Interviewer: Which surface does this antibody Fv cover on its target, a putative DNA-binding protein of the MmcQ/YjbR family from Actinomycetes?

Target: MLSGEQLQQIARRTADSPPGVSNGRPFTQTLDVYKVTDKVFLIVTDDPDELVITVKAEPDHGSALRREHPTITRGRYPDKDHWVSVGAGSGIGEDLIEDLVEGSYQRVRDALPRKEQPDST

Starting design: VH: EVQLVQSGAEVKKPGSSVKVSCKASGGDTSIKILSWVRQAPGQGLEWMGGIFDNLGGINYAQKFQGRVTITADESTSTAYMELSSLRSEDTAVYYCARAASEDDPALIESWGQGTLVTVSS VL: NFMLTQPHSVSESPGKTVTISCTRSSGSIRDGYVYWYQQRPGSAPTTVIYRNSNRPSGVPDRFSGSIDSSSNSASLTISGLKTEDEADYYCQSLDYRTFRYVFGGGTKLTVL

Folding the sequences together gives this model.
Amino acid sequence: MLSGEQLQQIARRTADSPPGVSNGRPFTQTLDVYKVTDKVFLIVTDDPDELVITVKAEPDHGSALRREHPTITRGRYPDKDHWVSVGAGSGIGEDLIEDLVEGSYQRVRDALPRKEQPDST
Amino acid sequence: EVQLVQSGAEVKKPGSSVKVSCKASGGDTSIKILSWVRQAPGQGLEWMGGIFDNLGGINYAQKFQGRVTITADESTSTAYMELSSLRSEDTAVYYCARAASEDDPALIESWGQGTLVTVSS
Amino acid sequence: NFMLTQPHSVSESPGKTVTISCTRSSGSIRDGYVYWYQQRPGSAPTTVIYRNSNRPSGVPDRFSGSIDSSSNSASLTISGLKTEDEADYYCQSLDYRTFRYVFGGGTKLTVL
Repeated sequence: MLSGEQLQQIARRTADSPPGVSNGRPFTQTLDVYKVTDKVFLIVTDDPDELVITVKAEPDHGSALRREHPTITRGRYPDKDHWVSVGAGSGIGEDLIEDLVEGSYQRVRDALPRKEQPDST
Repeated sequence: EVQLVQSGAEVKKPGSSVKVSCKASGGDTSIKILSWVRQAPGQGLEWMGGIFDNLGGINYAQKFQGRVTITADESTSTAYMELSSLRSEDTAVYYCARAASEDDPALIESWGQGTLVTVSS
Repeated sequence: NFMLTQPHSVSESPGKTVTISCTRSSGSIRDGYVYWYQQRPGSAPTTVIYRNSNRPSGVPDRFSGSIDSSSNSASLTISGLKTEDEADYYCQSLDYRTFRYVFGGGTKLTVL
């Protein structure tokens, strides 16, 4: 079972891979926010008391994830239907984290106007 | 340097509506993160609502929900605030306030000059 | 939802030091950066502190900001007070869970 720190390390590595990504702490010291162009697709909550990530997911997919995994909850931010927060737990493995982060990147990128989308290569 | 120029002062009757404009010019004219803040005579700053592109969307203070509409036209770099069902206590200076960047969305870097709206019978 | 509470007024003599408090009603003061604005009569506000303790270019180093987790508050400290410091001061944070700005009630600083 991955620790919260390991989960977040995998998420950060995955988030840095595709084009057009930047990160910073625009809201508070404990939220590391990853953006494609200027749109958020991953939030890493690196408060020692609360080691989670938050990613965009389709509502039906998010619902299925929350039913299967006790440590996956609705996102902590206003659009609760399209975001999930993921903490360490049974079944929260590296492949799932990578898939969730990549999927979030793709959904946020694809919603941008075409001229603002980074190169897909 | 970005400058925010607001429409001129208005005198309105109770029960009417007012629409204040805020045009960004110079520098980066993006209005993706922009708020409206009012100040009644002798009173403090009161946030009415704002545009928080991406995670936040358009949000209004509960006090103004149902009476305020905030819109933006990116092609002209102009934001608008419309307040309906005006009352005498809506007499105030109305400011537009733009965030420095999406990297610090809480920092108001630029303020418009203010628009005095007077509601009198 | 949280509120930011400031004293209504403070006063101090030129050359002295004043501290203006900004107390957060719920959640931690660390859960969002604190910003400070100065407003002179008839003018729009201007930023004097951002992200708890940083000064924009052009703001004198006698202006400082801090946060204190034990009192759940932020503070604006102005040392070497000058008569031109007489103004209203507001603290502000973003509630990032709802994307709403929260302003303190404002503090009138009088320099006598």

Designer: It covers loops around Phe27 and Pro78 and neighbouring strands carrying Lys39 and Val40. Target residues have no prefix, H: and L: mark the binder's heavy and light chains, and numbering is sequential along each chain. All structures and outcomes here are predicted rather than measured.

Interviewer: What happens in the first round, with L:F99Y?

Designer: L:Phe99 rests against Phe27 and Pro78. Predicted affinity decreases. Tyrosine keeps both contacts, but CDR-H2 loses its Lys39 salt bridge and some contact with Val40. The added hydroxyl may disturb how the binder sits.

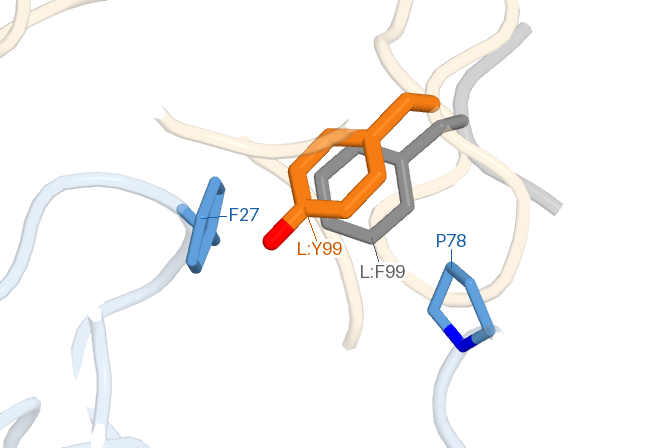
L:F99Y beside Phe27 and Pro78, with the old side chain gray, the new one orange and target residues blue. In every panel, a dashed line is a polar contact in that particular model; a bond that most other predictions lack is treated as absent in the text.

Interviewer: What about L:D31L, L:R97D and L:T98V together?

Designer: L:Asp31 grazes Thr28, L:Arg97 lies near the similarly charged Arg76, and L:Thr98 brushes Pro78. This is a far poorer predicted binder. No reliable pose emerges, so contacts cannot explain why.

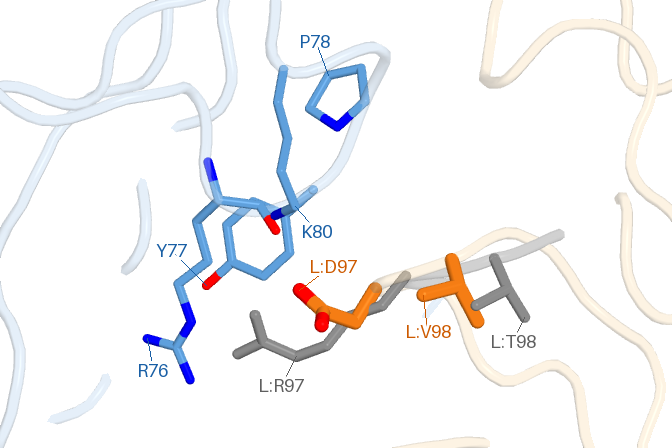
L:R97D and L:T98V with Arg76, Tyr77, Pro78 and Lys80.

Interviewer: And L:R51E with L:F99I?

Designer: L:Arg51 hydrogen-bonds to the Arg25 backbone, while L:Phe99 meets Phe27 and Pro78. The pair is predicted to weaken binding. Isoleucine keeps those neighbours, but glutamate finds no steady partner, and CDR-H2 again loses links to Lys39 and Val40. Either change could be responsible.

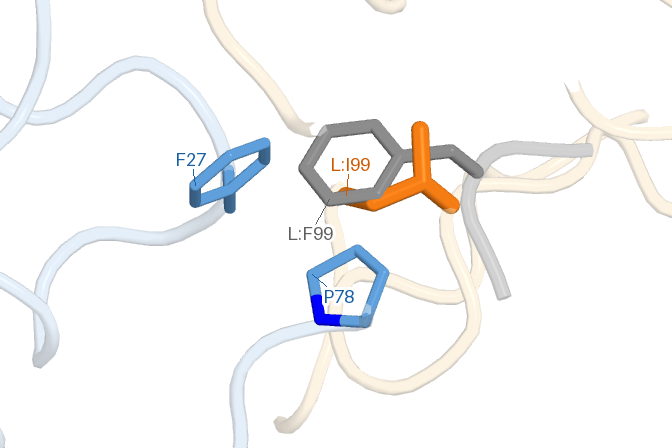
L:F99I beside Phe27 and Pro78.

Interviewer: How does L:Y33G fare?

Designer: L:Tyr33 hydrogen-bonds to the Arg25 backbone and lies along Phe27, Thr28 and Gln29. Predicted affinity decreases sharply. The binder cannot be placed with confidence, probably because glycine removes a broad support for this loop.

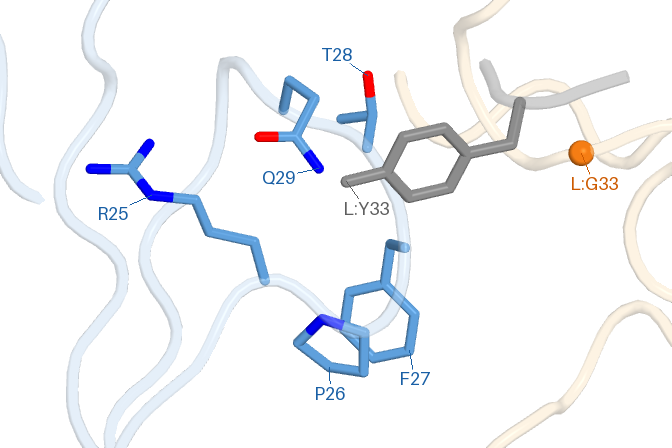
L:Y33G with the target loop from Arg25 to Gln29.

Interviewer: What of L:Y96P with L:R97L?

Designer: L:Tyr96 touches Phe27, Thr28, Leu31 and Tyr77, and L:Arg97 sits near Arg76. The changes are expected to reduce affinity. Proline retains only Phe27 and Leu31, and leucine merely skims the target. Lost packing may outweigh any relief from charge repulsion.

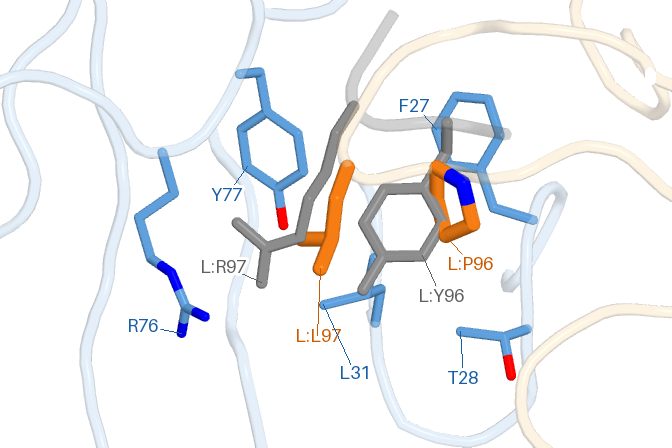
L:Y96P and L:R97L with Phe27, Thr28, Leu31, Arg76 and Tyr77.

Interviewer: And H:N54F with L:D31K?

Designer: H:Asn54 contacts Lys39 and Val40, hydrogen-bonding to the latter's backbone, and L:Asp31 grazes Thr28. Predicted affinity is about unchanged. Phenylalanine meets Phe27 and Val40, bonding to Val40 through its backbone. Salt bridges join the new lysine to Asp47 and H:Lys32 to Asp38, but H:Leu55 leaves Phe27 and Trp83. Gains and losses may cancel.

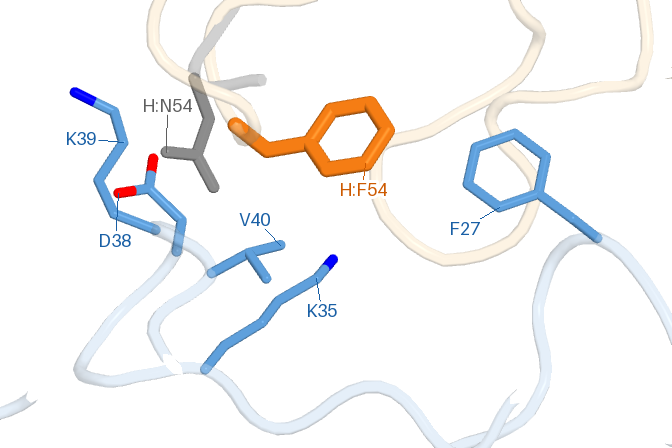
H:N54F with Phe27, Asp38, Lys39 and Val40.

Interviewer: What does L:Y33S do?

Designer: It replaces the tyrosine that bonds to Arg25 and lines Phe27 through Gln29. This is predicted to weaken binding greatly. No dependable pose results, suggesting that a hydroxyl is insufficient without the ring's reach and bulk.

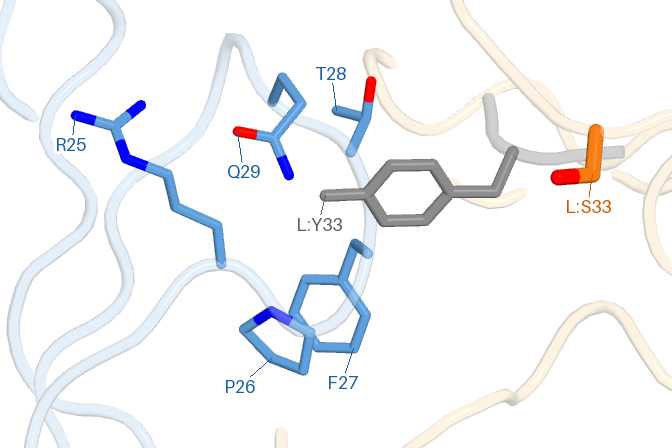
L:Y33S with the target loop from Arg25 to Gln29.

Interviewer: And H:D103E?

Designer: H:Asp103 lightly touches Pro26 and Lys35. Predicted affinity holds roughly level. Glutamate only brushes Pro26, so a longer acid probably matters little here. The starting sequence is still the working design.

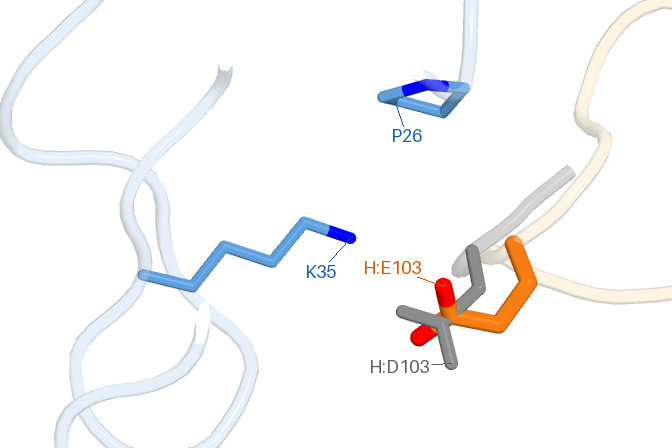
H:D103E beside Pro26 and Lys35.

Interviewer: What about H:P105A with L:D31K?

Designer: H:Pro105 sits against Pro26 and Phe27, and L:Asp31 grazes Thr28. Predicted affinity increases, and both changes enter the working design. In a shifted pose, alanine keeps Phe27 and forms a backbone hydrogen bond with Pro26, plausibly using the amide hydrogen that proline lacks. Lysine pairs with Asp47, touches Thr30 and bonds to Thr28 through its backbone. Neither change can take sole credit.

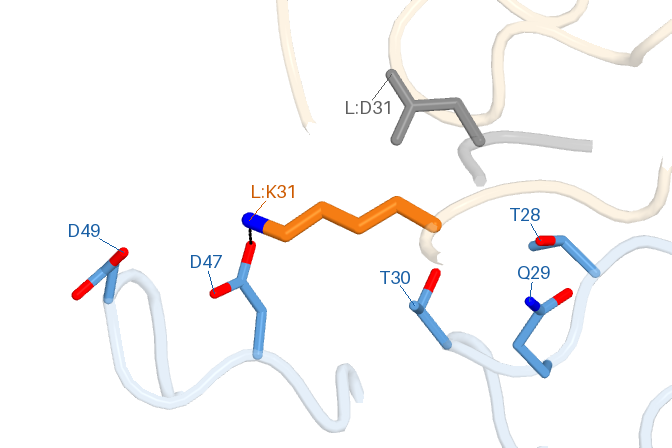
L:D31K with Thr28, Thr30 and Asp47.

Interviewer: How does L:K31N compare?

Designer: L:Lys31 holds those contacts with Thr28, Thr30 and Asp47. The variant is a comparable predicted binder, and lysine stays. Asparagine loses the salt bridge but makes backbone hydrogen bonds to both threonines, so the charge pair appears dispensable.

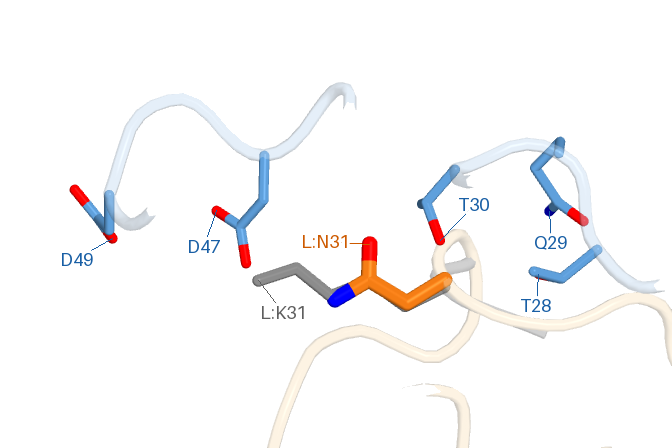
L:K31N with Thr28, Thr30 and Asp47.

Interviewer: And H:F52V, H:G56P and L:Y33L?

Designer: H:Phe52 contacts Phe27 and Pro78, H:Gly56 skims Lys56 and Asp79, and L:Tyr33 now lies against Thr28 and Gln29. The set is expected to reduce affinity. Leucine keeps both neighbours and proline meets Asp79 and Trp83, but valine loses Pro78, as does H:Leu55. Thinner packing around Pro78 may contribute.

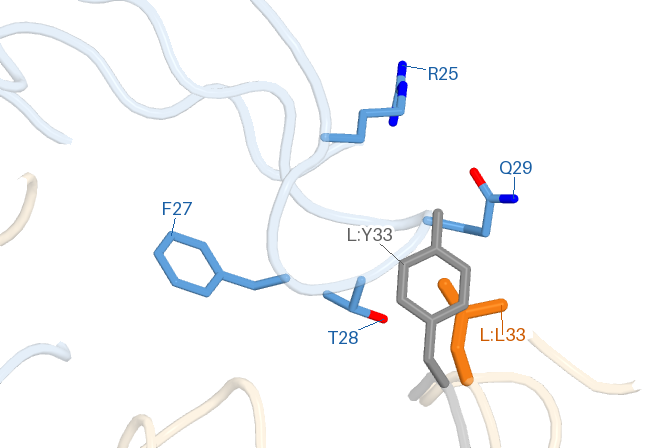
L:Y33L with Arg25, Phe27, Thr28 and Gln29.

Interviewer: What happens with H:A106V?

Designer: H:Ala106 touches Phe27 and shares a backbone hydrogen bond with Pro26. Predicted affinity increases greatly, and valine joins the working design. It keeps Phe27 without that bond, while H:Asn59 trades a Lys80 hydrogen bond for contact with Pro78. The branched side chain may fit Phe27 more snugly, though the contacts alone don't explain so large a gain.

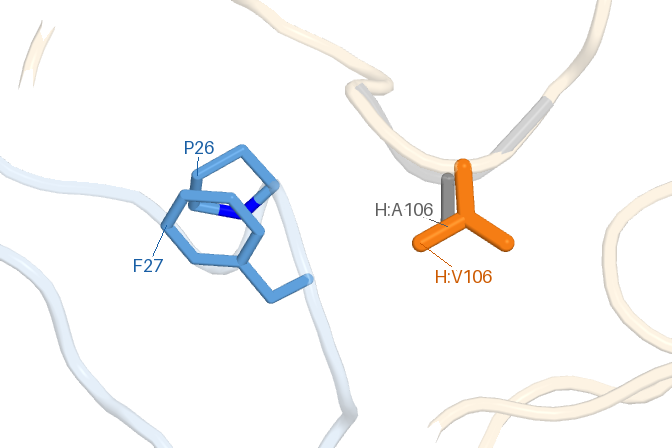
H:A106V beside Pro26 and Phe27.

Interviewer: And H:D53N with L:F99H?

Designer: H:Asp53 forms a salt bridge with Lys39, and L:Phe99 now contacts Phe27, Tyr77 and Pro78. The result is a poorer predicted binder. A backbone hydrogen bond replaces the bridge, and histidine loses Pro78. Its smaller, more polar ring may suit this hydrophobic patch less well.

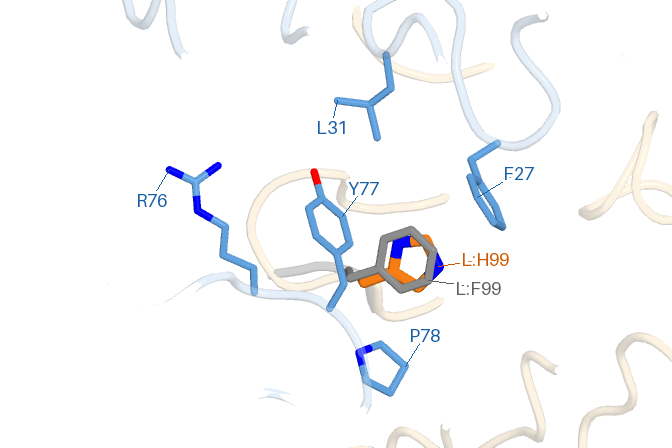
L:F99H with Phe27, Tyr77 and Pro78.

Interviewer: What about H:G56L with L:F99L?

Designer: H:Gly56 grazes Lys56, Pro78 and Asp79, and L:Phe99 fills the same hydrophobic patch. Predicted affinity decreases steeply. H:Leu56 reaches Phe27, Tyr77 and Pro78, while L:Leu99 and H:Phe52 lose Pro78, and bonds to Lys39 and Val40 disappear. Added bulk may displace CDR-H2, although neither change is isolated.

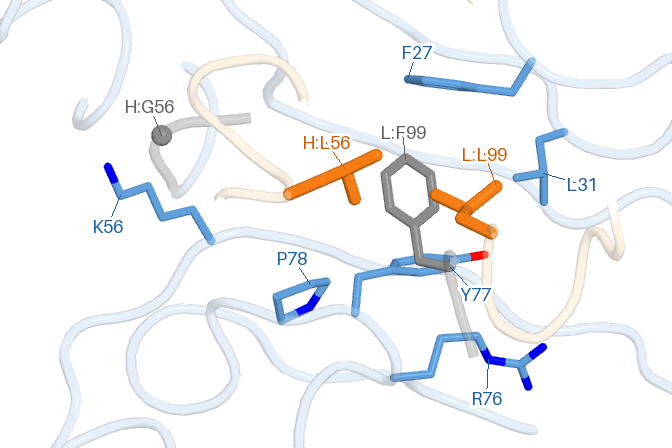
L:F99L and H:G56L with Phe27, Lys56, Tyr77 and Pro78.

Interviewer: How does the round with H:N59T and L:F99H go?

Designer: Both original residues touch Pro78, and L:Phe99 also meets Phe27 and Tyr77. The pair is predicted to weaken binding substantially. Threonine scarcely reaches Pro78, and histidine and H:Phe52 both lose it. Uncovering that proline is a likely cost.

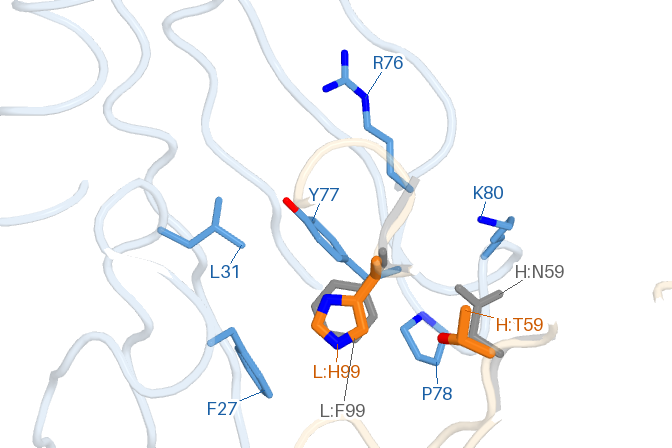
L:F99H and H:N59T with Phe27, Tyr77, Pro78 and Lys80.

Interviewer: And H:D53S, H:D104N and H:I108L?

Designer: H:Asp53 pairs with Lys39, H:Asp104 brushes Pro26, and H:Ile108 has no consistent target contact. The set is expected to enhance affinity and enters the working design. Serine makes a backbone hydrogen bond to Lys39 in place of the salt bridge, and the other two gain no contacts. L:Arg97 no longer sits close to Arg76, which may ease repulsion, but the cause remains unclear.

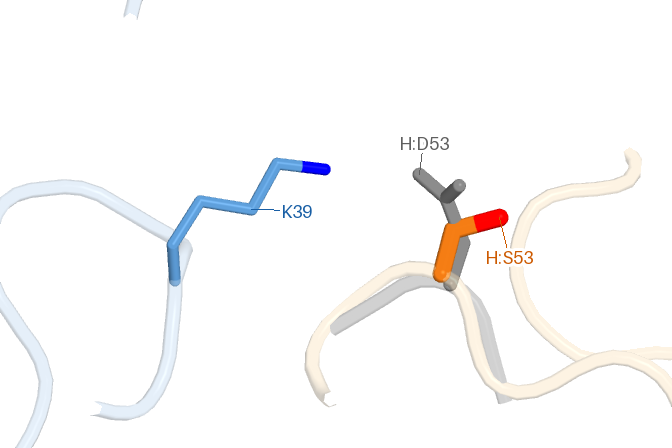
H:D53S beside Lys39.

Interviewer: What does H:N59D do?

Designer: H:Asn59 rests against Pro78. Predicted affinity stays about the same, so asparagine remains. Aspartate keeps that contact and adds a salt bridge with Lys80, whose benefit may be offset by the cost of shedding water.

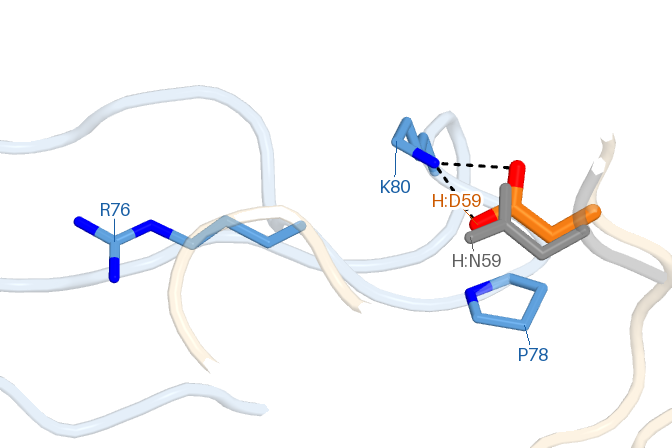
H:N59D with Arg76, Pro78 and Lys80.

Interviewer: Which design ranks best overall?

Designer: The one carrying H:D53S, H:D104N, H:P105A, H:A106V, H:I108L and L:D31K. It is a far better predicted binder than the start, with a confidently modelled interface.

Final design: VH: EVQLVQSGAEVKKPGSSVKVSCKASGGDTSIKILSWVRQAPGQGLEWMGGIFSNLGGINYAQKFQGRVTITADESTSTAYMELSSLRSEDTAVYYCARAASEDNAVLLESWGQGTLVTVSS VL: NFMLTQPHSVSESPGKTVTISCTRSSGSIRKGYVYWYQQRPGSAPTTVIYRNSNRPSGVPDRFSGSIDSSSNSASLTISGLKTEDEADYYCQSLDYRTFRYVFGGGTKLTVL

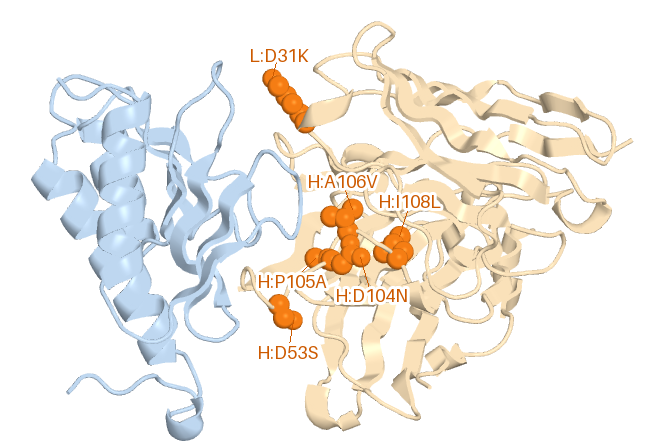
The final complex, with the target pale blue, the binder pale orange and side chains that differ from the start as orange spheres.

Interviewer: So what does this target want from a binder?

Designer: The predictions favor close hydrophobic cover of Phe27 and Pro78. The clearest preferences are valine over alanine at H:106, tyrosine over small residues at L:33, and phenylalanine at L:99. H:Phe52, H:Leu55 and H:Asn59 also surround Pro78, while L:Tyr96 reaches Leu31 and Asp47.

They also favor hydrogen bonds to the target's backbone, from L:Tyr33 and L:Arg51 to Arg25, H:Ala105 to Pro26, and H:Asn54 to Val40. Salt bridges seem less important, since those at L:31 and H:53 can be given up and adding one at H:59 brings no clear gain.

The predictions argue against glycine or serine at L:33, replacing L:Phe99, and combinations that uncover Pro78. Bulk at H:56, proline at L:96 and glutamate at L:51 also look unfavorable, though each appears only alongside another change.